The target is the STAS domain-containing protein from Kribbella, or one domain of it, with this sequence: MTILEHEMSGQVADPGVRLERAGARVRIVVTTQLTEEVSAAVRELLVDACDRRTRCVVIALEAGLGPVGHEVLPHVLDVAERRCWSASCHLEVTASDPEVLELLASLGF
The binder is a 91-residue minibinder, which starts out as: PSEEEIQEAIERLEELFEETMDLVDELQDKWHEMSDEEKEEFGDRLMKASRKRNNLITRANAMDPEDLEEIEELIEKAEEVRDEIKELLAQ

Folding the sequences together gives this model.
């Protein structure tokens, strides 16, 4: 019980963000509104995403901005861009919500 | 516009995205070979050209795939990005 509990307790708490790999392409899928907690989870997953197998990282924003999204999204994208650039990975961003798309355009993404 | 015209435009845009991906790979290699002083002086220009490509990818993923006018606009912008990156690589 002790070993299983330690292994399970450390990494279970990010229900709105997941990482999906298809070969050299990694998707970080955000299914909830952007909060500071979600932003931190995305930044942690970027470390795992930008490895030697990865050619492209996609940040897929599947929800709306939420109350702090205008403050959070620019920071997430700055971190993602810098990390992908340094790791020789390409960065893509996808979204469908009109407010998210408008913010992305204003940031040059 | 016919479905054939739309499909040909999409294929052209995809070719440009593949070509510019390879060119960005070259930019990243150039950046990694730069000294710290060169990175401070020129590095932002290289990364910003890559951001222009990223912006076009985001727009392409969000567009109506039957909107030929937008596809043609993206093609023109992608050709501009391709030319810009080629110029940076020549420096």
């Amino acid at each position: 019980m002790t070993i299983l509990e330690h292994e399970m307790s450390g990494q279970v708490a990010d229900p709105g963000v997941r990482l999906e790999r298809a070969g050299a392409r990694v998707r970080i899928v955000v299914t909830t509104q952007l909060t500071e907690e979600v932003s931190a989870a995305v930044r942690e997953l970027l470390v795992d995403a930008c490895d030697r197998r990865t050619r492209c990282v996609v940040i897929a924003l599947e929800a709306g901005l939420g109350p702090v999204g205008h403050e959070v999204l620019p920071h997430v994208l700055d971190v993602a861009e810098r990390r992908c650039w340094s790791a020789s990975c390409h960065l893509e961003v996808t979204a469908s919500d009109p407010e998210v798309l408008e913010l992305l355009a204003s940031l040059g993404f | 516009p016919s479905e054939e015209e739309i499909q040909e435009a999409i294929e052209r845009l995809e070719e440009l995205f593949e070509e510019t991906m390879d060119l960005v790979d070259e930019l990243q290699d150039k950046w990694h070979e730069m000294s710290d002083e060169e990175k401070e002086e020129f590095g932002d220009r290289l990364m910003k050209a890559s951001r222009k490509r990223n912006n076009l990818i985001t727009r392409a993923n969000a567009m109506d795939p039957e909107d030929l006018e937008e596809i043609e606009e993206l093609i023109e912008k992608a050709e501009e990005v391709r030319d810009e990156i080629k110029e940076l690589l020549a420096q």
Every structure below, and every claim about stronger or weaker binding, is the output of a computation; nothing here has been measured in a lab.

Q: The first parent is the starting design itself. Asp25, on the binder's first helix, forms a salt bridge with the target's Arg55, in a loop, and a hydrogen bond with His90, on a strand. Does the Asp25→Gln candidate still hold onto the target as well as before, by prediction?

A: No, it is predicted to hold on less well, so the parent stays. Gln25 makes only slight contact with the target's Ser88 and His90. Gln is polar but uncharged, so the likely cost is the lost salt bridge with Arg55. A new contact between the binder's Asn54 and the target's Leu91 doesn't make up for it.

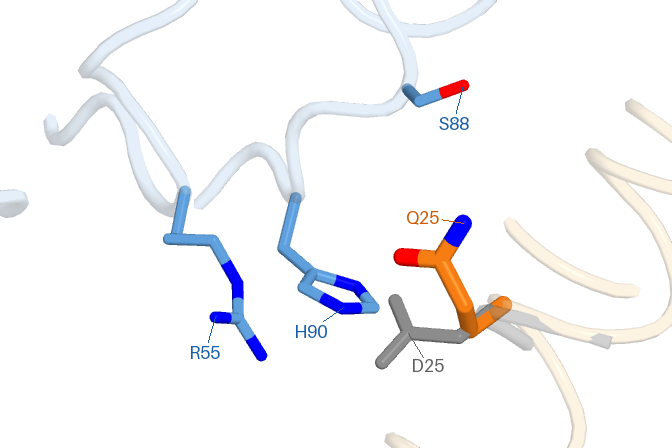
Asp25→Gln, with the old side chain in gray, the new one in orange and the target's Arg55, Ser88 and His90 in blue. Only one of the repeated predictions is pictured each time, with dashes for its possible hydrogen bonds; the description keeps to bonds found in a majority of the models.

Q: Two mutations come together on the second helix: Met47→Trp and Arg51→Tyr. Met47 rests on the target's Glu81 and Trp85, both on a helix. Arg51 pairs its charge with Glu81 and also lies against Gly108 and Phe109, at the target's tail end. If the binder carried both, would its predicted binding get stronger?

A: No, it is predicted to weaken, and by a wide margin, so the parent is unchanged. Trp47 touches the same two residues as Met47 did. Tyr51 still reaches Glu81 and Gly108, and its side chain hydrogen-bonds to the backbone of Leu107. But Tyr has no positive charge to offer Glu81, which may be much of the problem, though the pair can't be untangled here.

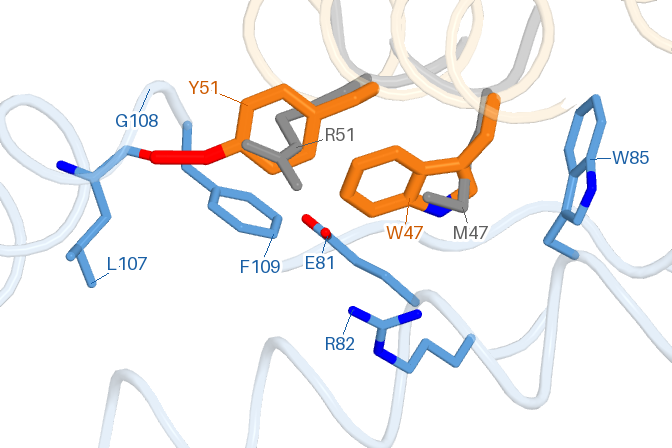
Met47→Trp and Arg51→Tyr, beside the target's Glu81, Arg82, Trp85, Leu107, Gly108 and Phe109.

Q: Gln28, on the first helix, lies against the target's Trp85 and Ser88, and its side chain hydrogen-bonds to the backbone of Cys89. Asn61, on the second helix, just grazes Thr94. Hypothetically, would Gln28→Met plus Asn61→Lys make this binder worse at binding the target or better?

A: Neither, according to the prediction: the candidate comes out about level, and the parent stays. Met28 gives up the hydrogen bond but touches Trp85, Ser88, Cys89 and His90. Lys61 gains a salt bridge with the target's Glu92, yet sits near the like-charged Arg25. Gains and losses may simply cancel.

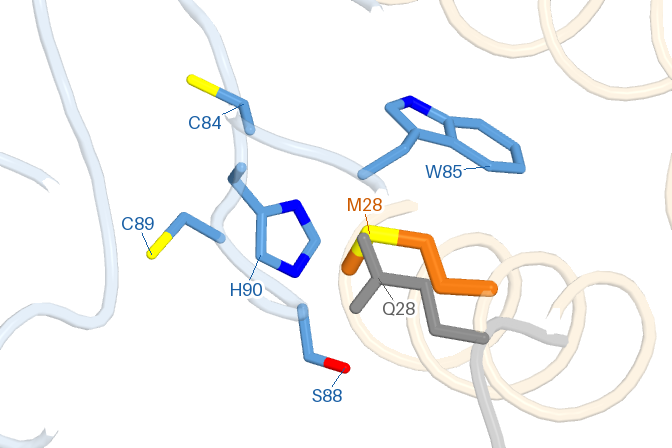
Gln28→Met, shown with the target's Cys84, Trp85, Ser88, Cys89 and His90.

Q: Asn54, on the second helix, has only a light contact with Leu91, on a target strand. Does the Asn54→Phe candidate still hold onto the target as well as the parent, by prediction?

A: No, it is predicted to bind far less well, and the mutation is dropped. Phe54 does find new surface, on the target's Glu92 and Val93. Meanwhile the neighboring Thr58 loses its hydrogen bond to the backbone of Val93, and Ile57 loses its contact with Glu92. A large aromatic ring probably crowds this spot.

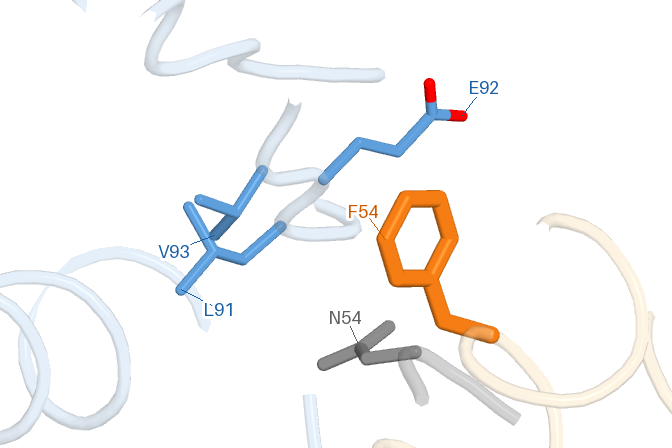
Asn54→Phe, next to the target's Leu91, Glu92 and Val93.

Q: Now Met21→Phe and Asn55→Ala together. Met21, on the first helix, touches the target's Arg55 and His90; Asn55, on the second, lies against Gly108 and Phe109. Would this pair make the predicted binding stronger?

A: Yes, it is predicted to get stronger, and this candidate becomes the parent. Phe21 stays against His90, and its backbone now hydrogen-bonds to that residue. Ala55 keeps Phe109 but lets go of Gly108. The aromatic ring may suit His90 better than Met did, but the two mutations arrive together, so neither can claim the credit.

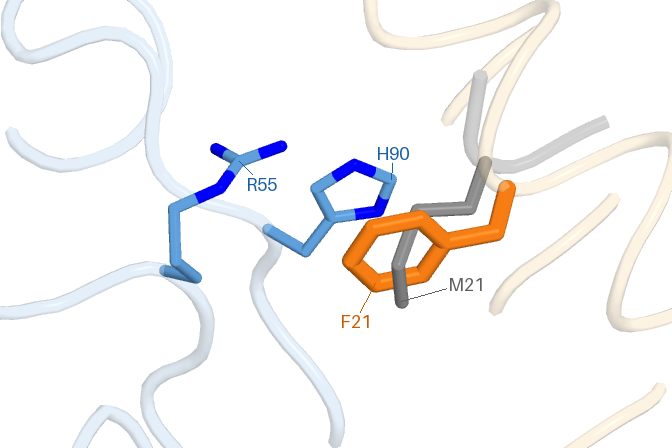
Met21→Phe, facing the target's Arg55 and His90.

Q: The parent now carries Phe21 and Ala55, and in it the side chain of Asn54 hydrogen-bonds to the backbone of the target's Leu91. Hypothetically, would Asn54→Ser make this binder worse at binding the target or better?

A: Better, the prediction says, and since this is a single mutation, the gain belongs to it. Ser54 joins the parent. It keeps the hydrogen bond to Leu91 with a smaller side chain, and the binder's Arg53 now forms a salt bridge with the target's Glu92. A small polar residue seems to fit where the bulky Phe did not.

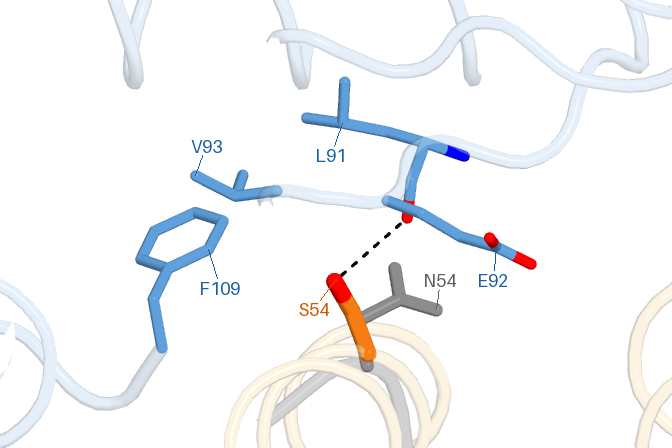
Asn54→Ser, with the target's Leu91, Glu92, Val93 and Phe109.

Q: Leu27, on the first helix, has a marginal contact with the target's Trp85, while Arg53, on the second, holds its salt bridge with Glu92. Does a candidate with Leu27→Gln and Arg53→Glu keep its predicted grip on the target?

A: No, the predicted grip is far weaker, and the parent stands. The model no longer settles on a trustworthy placement, so there are no new contacts to read. Glu53 would put a negative charge where Arg53 faced the negative Glu92, a plausible source of trouble, but Leu27→Gln may share the blame.

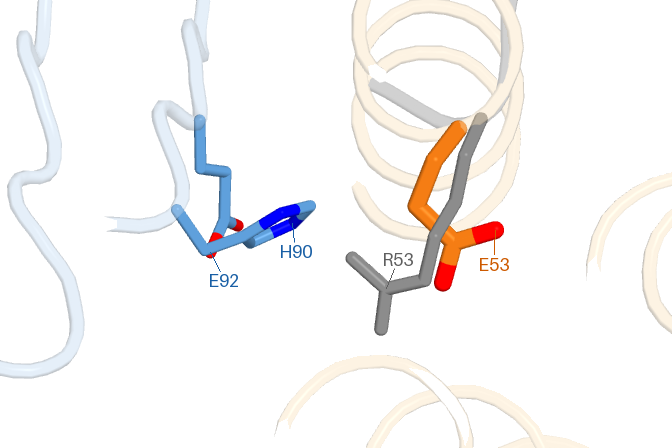
Arg53→Glu, near the target's His90 and Glu92.

Q: Met47 still rests on the target's Glu81 and Trp85. The binder's own Glu87, on its third helix, has no lasting contact with the target. If the binder carried Met47→Lys and Glu87→Ser, would its binding be predicted to get stronger?

A: No, it is predicted to stay about the same, so neither mutation is kept. Lys47 remains on Trp85 but no longer on Glu81, and the binder's His32 gains a hydrogen bond to the backbone of Trp85. Ser87 touches nothing, as Glu87 did. Lys has a long carbon chain, which may cover Trp85 about as well as Met does.

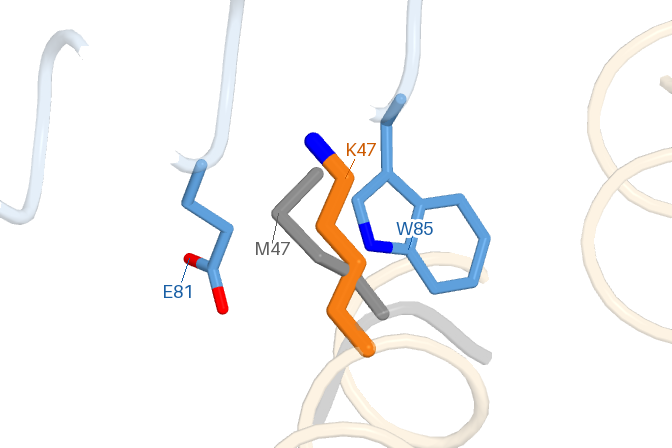
Met47→Lys, with the target's Glu81 and Trp85.

Q: Phe21 touches the target's Arg55 and His90, and its backbone hydrogen-bonds to His90. Ser50, on the second helix, lies against Trp85. Hypothetically, would Phe21→Lys with Ser50→Gln make the binder worse or better?

A: Worse, by prediction, and the parent carries on. Lys21 keeps only its packing on His90, while Gln50 still lies on Trp85. Met47 picks up the target's Arg82, but Arg53 loses its salt bridge with Glu92. One likely factor is that Lys brings a positive charge toward the positive Arg55, though Gln50 changes at the same time.

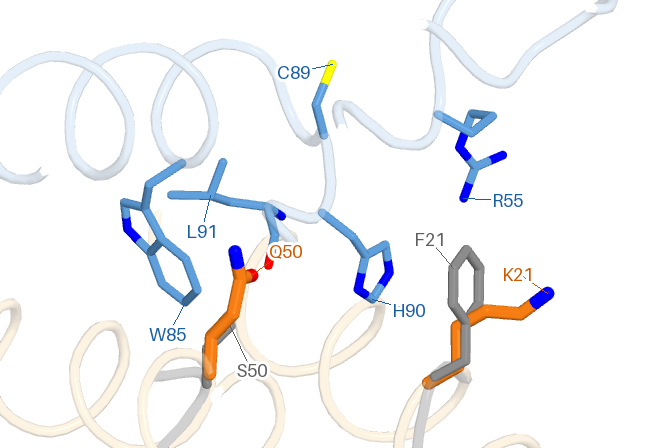
Phe21→Lys and Ser50→Gln, with the target's Arg55, Trp85, Cys89, His90 and Leu91.

Q: Trp31, on the first helix, lies against the target's Trp85. Arg51 pairs with Glu81, hydrogen-bonds through its side chain to the backbone of Leu107, and covers Gly108 and Phe109. Does the candidate with Trp31→Gln and Arg51→His still hold on as well as the parent, by prediction?

A: No, it is predicted to do far worse, and both mutations are dropped. Again the model finds no placement it can trust, so the new contacts are unknown. Gln31 gives up a large aromatic surface that faced Trp85, which could hurt, but the change at Arg51 may matter as much.

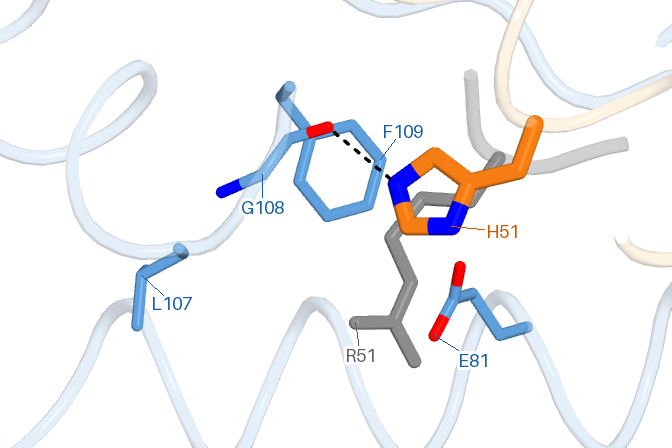
Arg51→His, with the target's Glu81, Leu107, Gly108 and Phe109.

Q: Gln28 holds Trp85, Ser88 and the backbone of Cys89, and Ala55 sits against Phe109. If the binder carried Gln28→Lys and Ala55→Ile, would its predicted binding get stronger?

A: No, it is predicted to weaken sharply, and the parent stays. Lys28 keeps every contact Gln28 had. Ile55 moves from Phe109 to Gly108, Asp25 now also packs against His90, and Arg53 loses its salt bridge with Glu92. These shifts don't fully explain so large a drop; the added bulk of Ile55 is one possible cause.

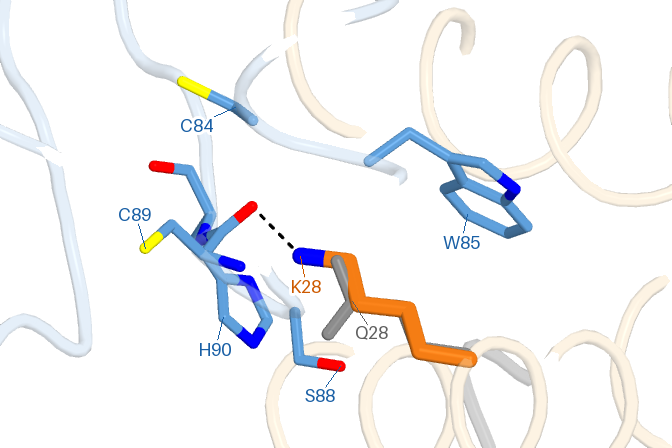
Gln28→Lys, with the target's Cys84, Trp85, Ser88, Cys89 and His90.

Q: Here is Met47→Lys on its own, with Met47 again resting on Glu81 and Trp85 in the parent. Hypothetically, is the binder worse or better for it?

A: Neither, the prediction says, and the parent keeps its Met. Lys47 stays on Trp85 and leaves Glu81, and His32 again gains a hydrogen bond to the backbone of Trp85. Holding on to Trp85 may be enough at this position.

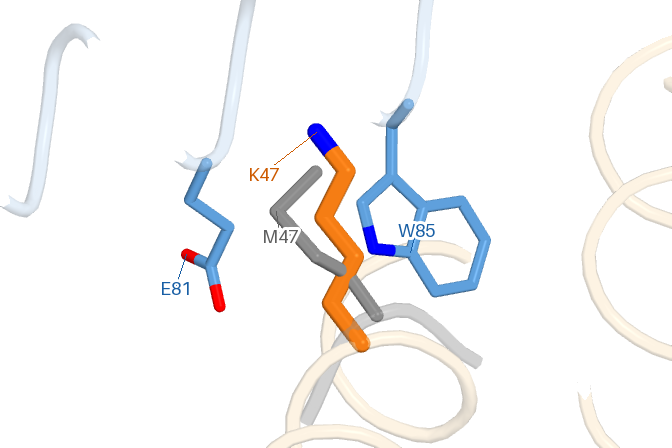
Met47→Lys as a single mutation, beside the target's Glu81 and Trp85.

Q: Ile57, on the second helix, packs against the target's Glu92. Does the Ile57→Val candidate hold onto the target as well as the parent does, by prediction?

A: Yes, just about as well, but with no gain it isn't carried forward. Val57 makes the same contact with Glu92. The two side chains are both greasy and branched, and differ by a single carbon, so a near tie is unsurprising.

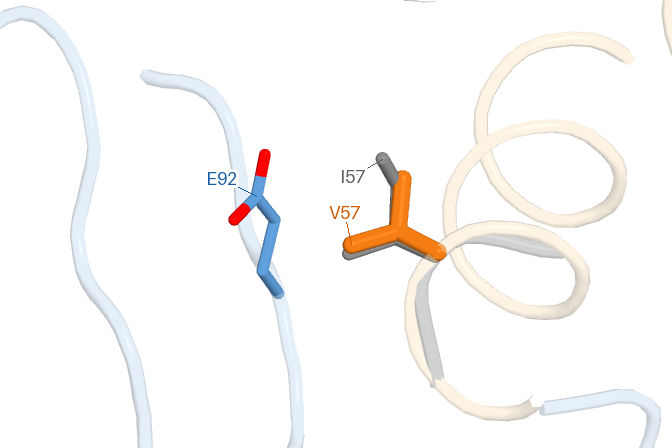
Ile57→Val, with the target's Glu92.

Q: Phe21 touches Arg55 and His90, with its backbone hydrogen bond to His90, and Asp25 has its salt bridge with Arg55 and hydrogen bond with His90. Would Phe21→Gln plus Asp25→Glu bring stronger predicted binding?

A: No, binding is predicted to stay about the same, so the parent remains. Gln21 touches the same two residues but loses the backbone hydrogen bond. Glu25 keeps both of Asp25's bonds and adds packing on His90, while Arg53 loses its salt bridge with Glu92. Keeping a negative charge opposite Arg55 probably helps this candidate hold level.

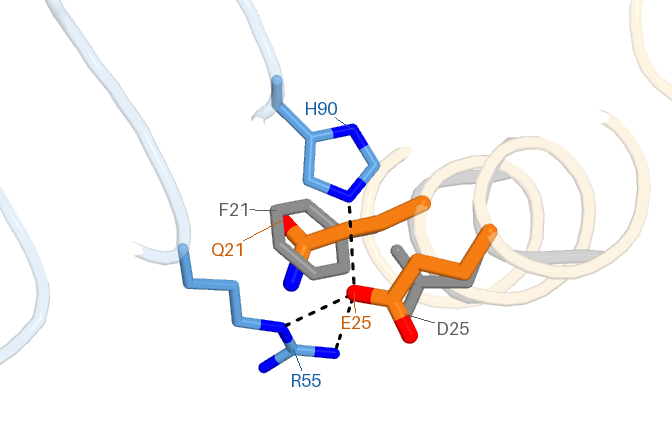
Phe21→Gln and Asp25→Glu, with the target's Arg55 and His90.

Q: Glu14, on the first helix, has no lasting contact with the target. Hypothetically, would Glu14→Lys make the binder worse or better?

A: Neither, by prediction, and the parent is unchanged. Lys14 doesn't touch the target either. Even a reversed charge seems to matter little this far from the interface.

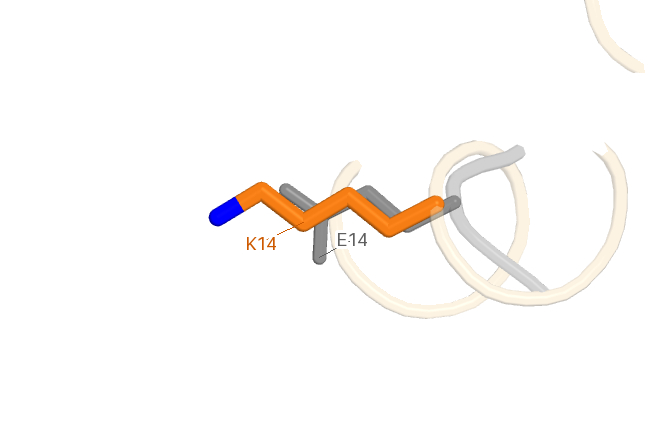
Glu14→Lys, with no target residue close enough to be drawn.

Q: Phe42, on the second helix, has no lasting contact with the target either. Does the Phe42→Met candidate bind as well as the parent, by prediction?

A: Yes, about equally well, and the parent keeps Phe42. Met42 makes no target contact, so the interface has little reason to change.

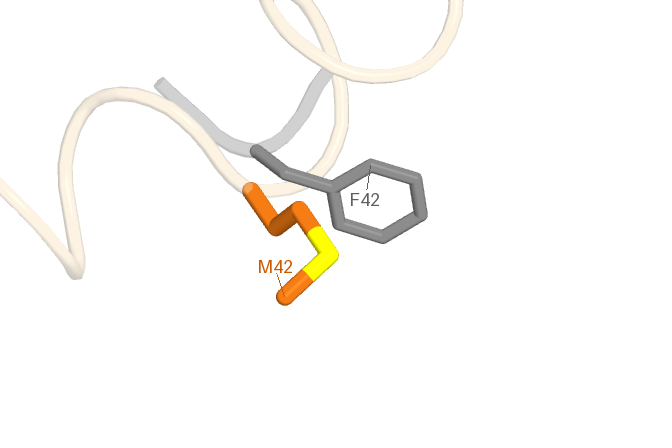
Phe42→Met, with no target residue close enough to be drawn.

The best design overall is therefore the parent carrying Met21→Phe, Asn55→Ala and Asn54→Ser, and it is predicted to bind far better than the starting design. Its sequence is: PSEEEIQEAIERLEELFEETFDLVDELQDKWHEMSDEEKEEFGDRLMKASRKRSALITRANAMDPEDLEEIEELIEKAEEVRDEIKELLAQ

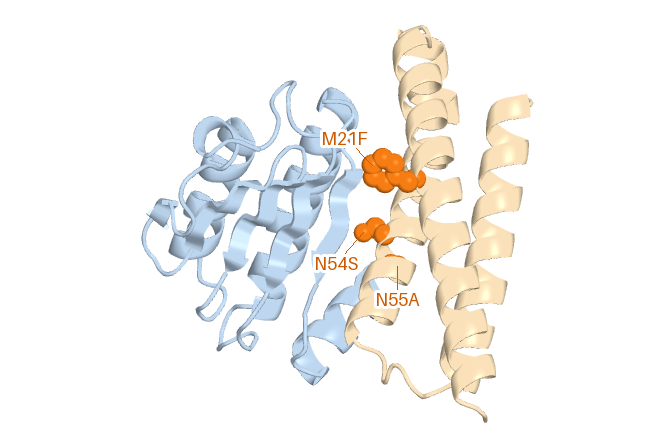
The whole complex, with the target in pale blue, the binder in pale orange and the changed side chains at positions 21, 54 and 55 as orange spheres.

So what does this target want from a binder? The predictions favor an acid at position 25, facing the target's Arg55: Gln alone weakens binding, while Glu holds level alongside another change. At 54 they favor something small and polar that can bond to the backbone of Leu91, and a big aromatic ring is to be avoided. Those are the clearest lessons, since Gln25, Phe54 and Ser54 were each tried alone.

Others carry more doubt. Arg51, opposite Glu81 and the target's tail, and Trp31, against Trp85, look worth keeping, but they were only changed in pairs. Position 21 does well with Phe, seems to tolerate Gln, and fares worse with Lys, near Arg55. A small Ala at 55 looks safer than Ile. An acid at 53, facing Glu92, is best avoided, although losing Arg53's salt bridge isn't always costly. Position 47 accepts Met or Lys over Trp85, and 57 accepts Ile or Val. Positions 14 and 42, away from the target, offer little to gain in the swaps tried.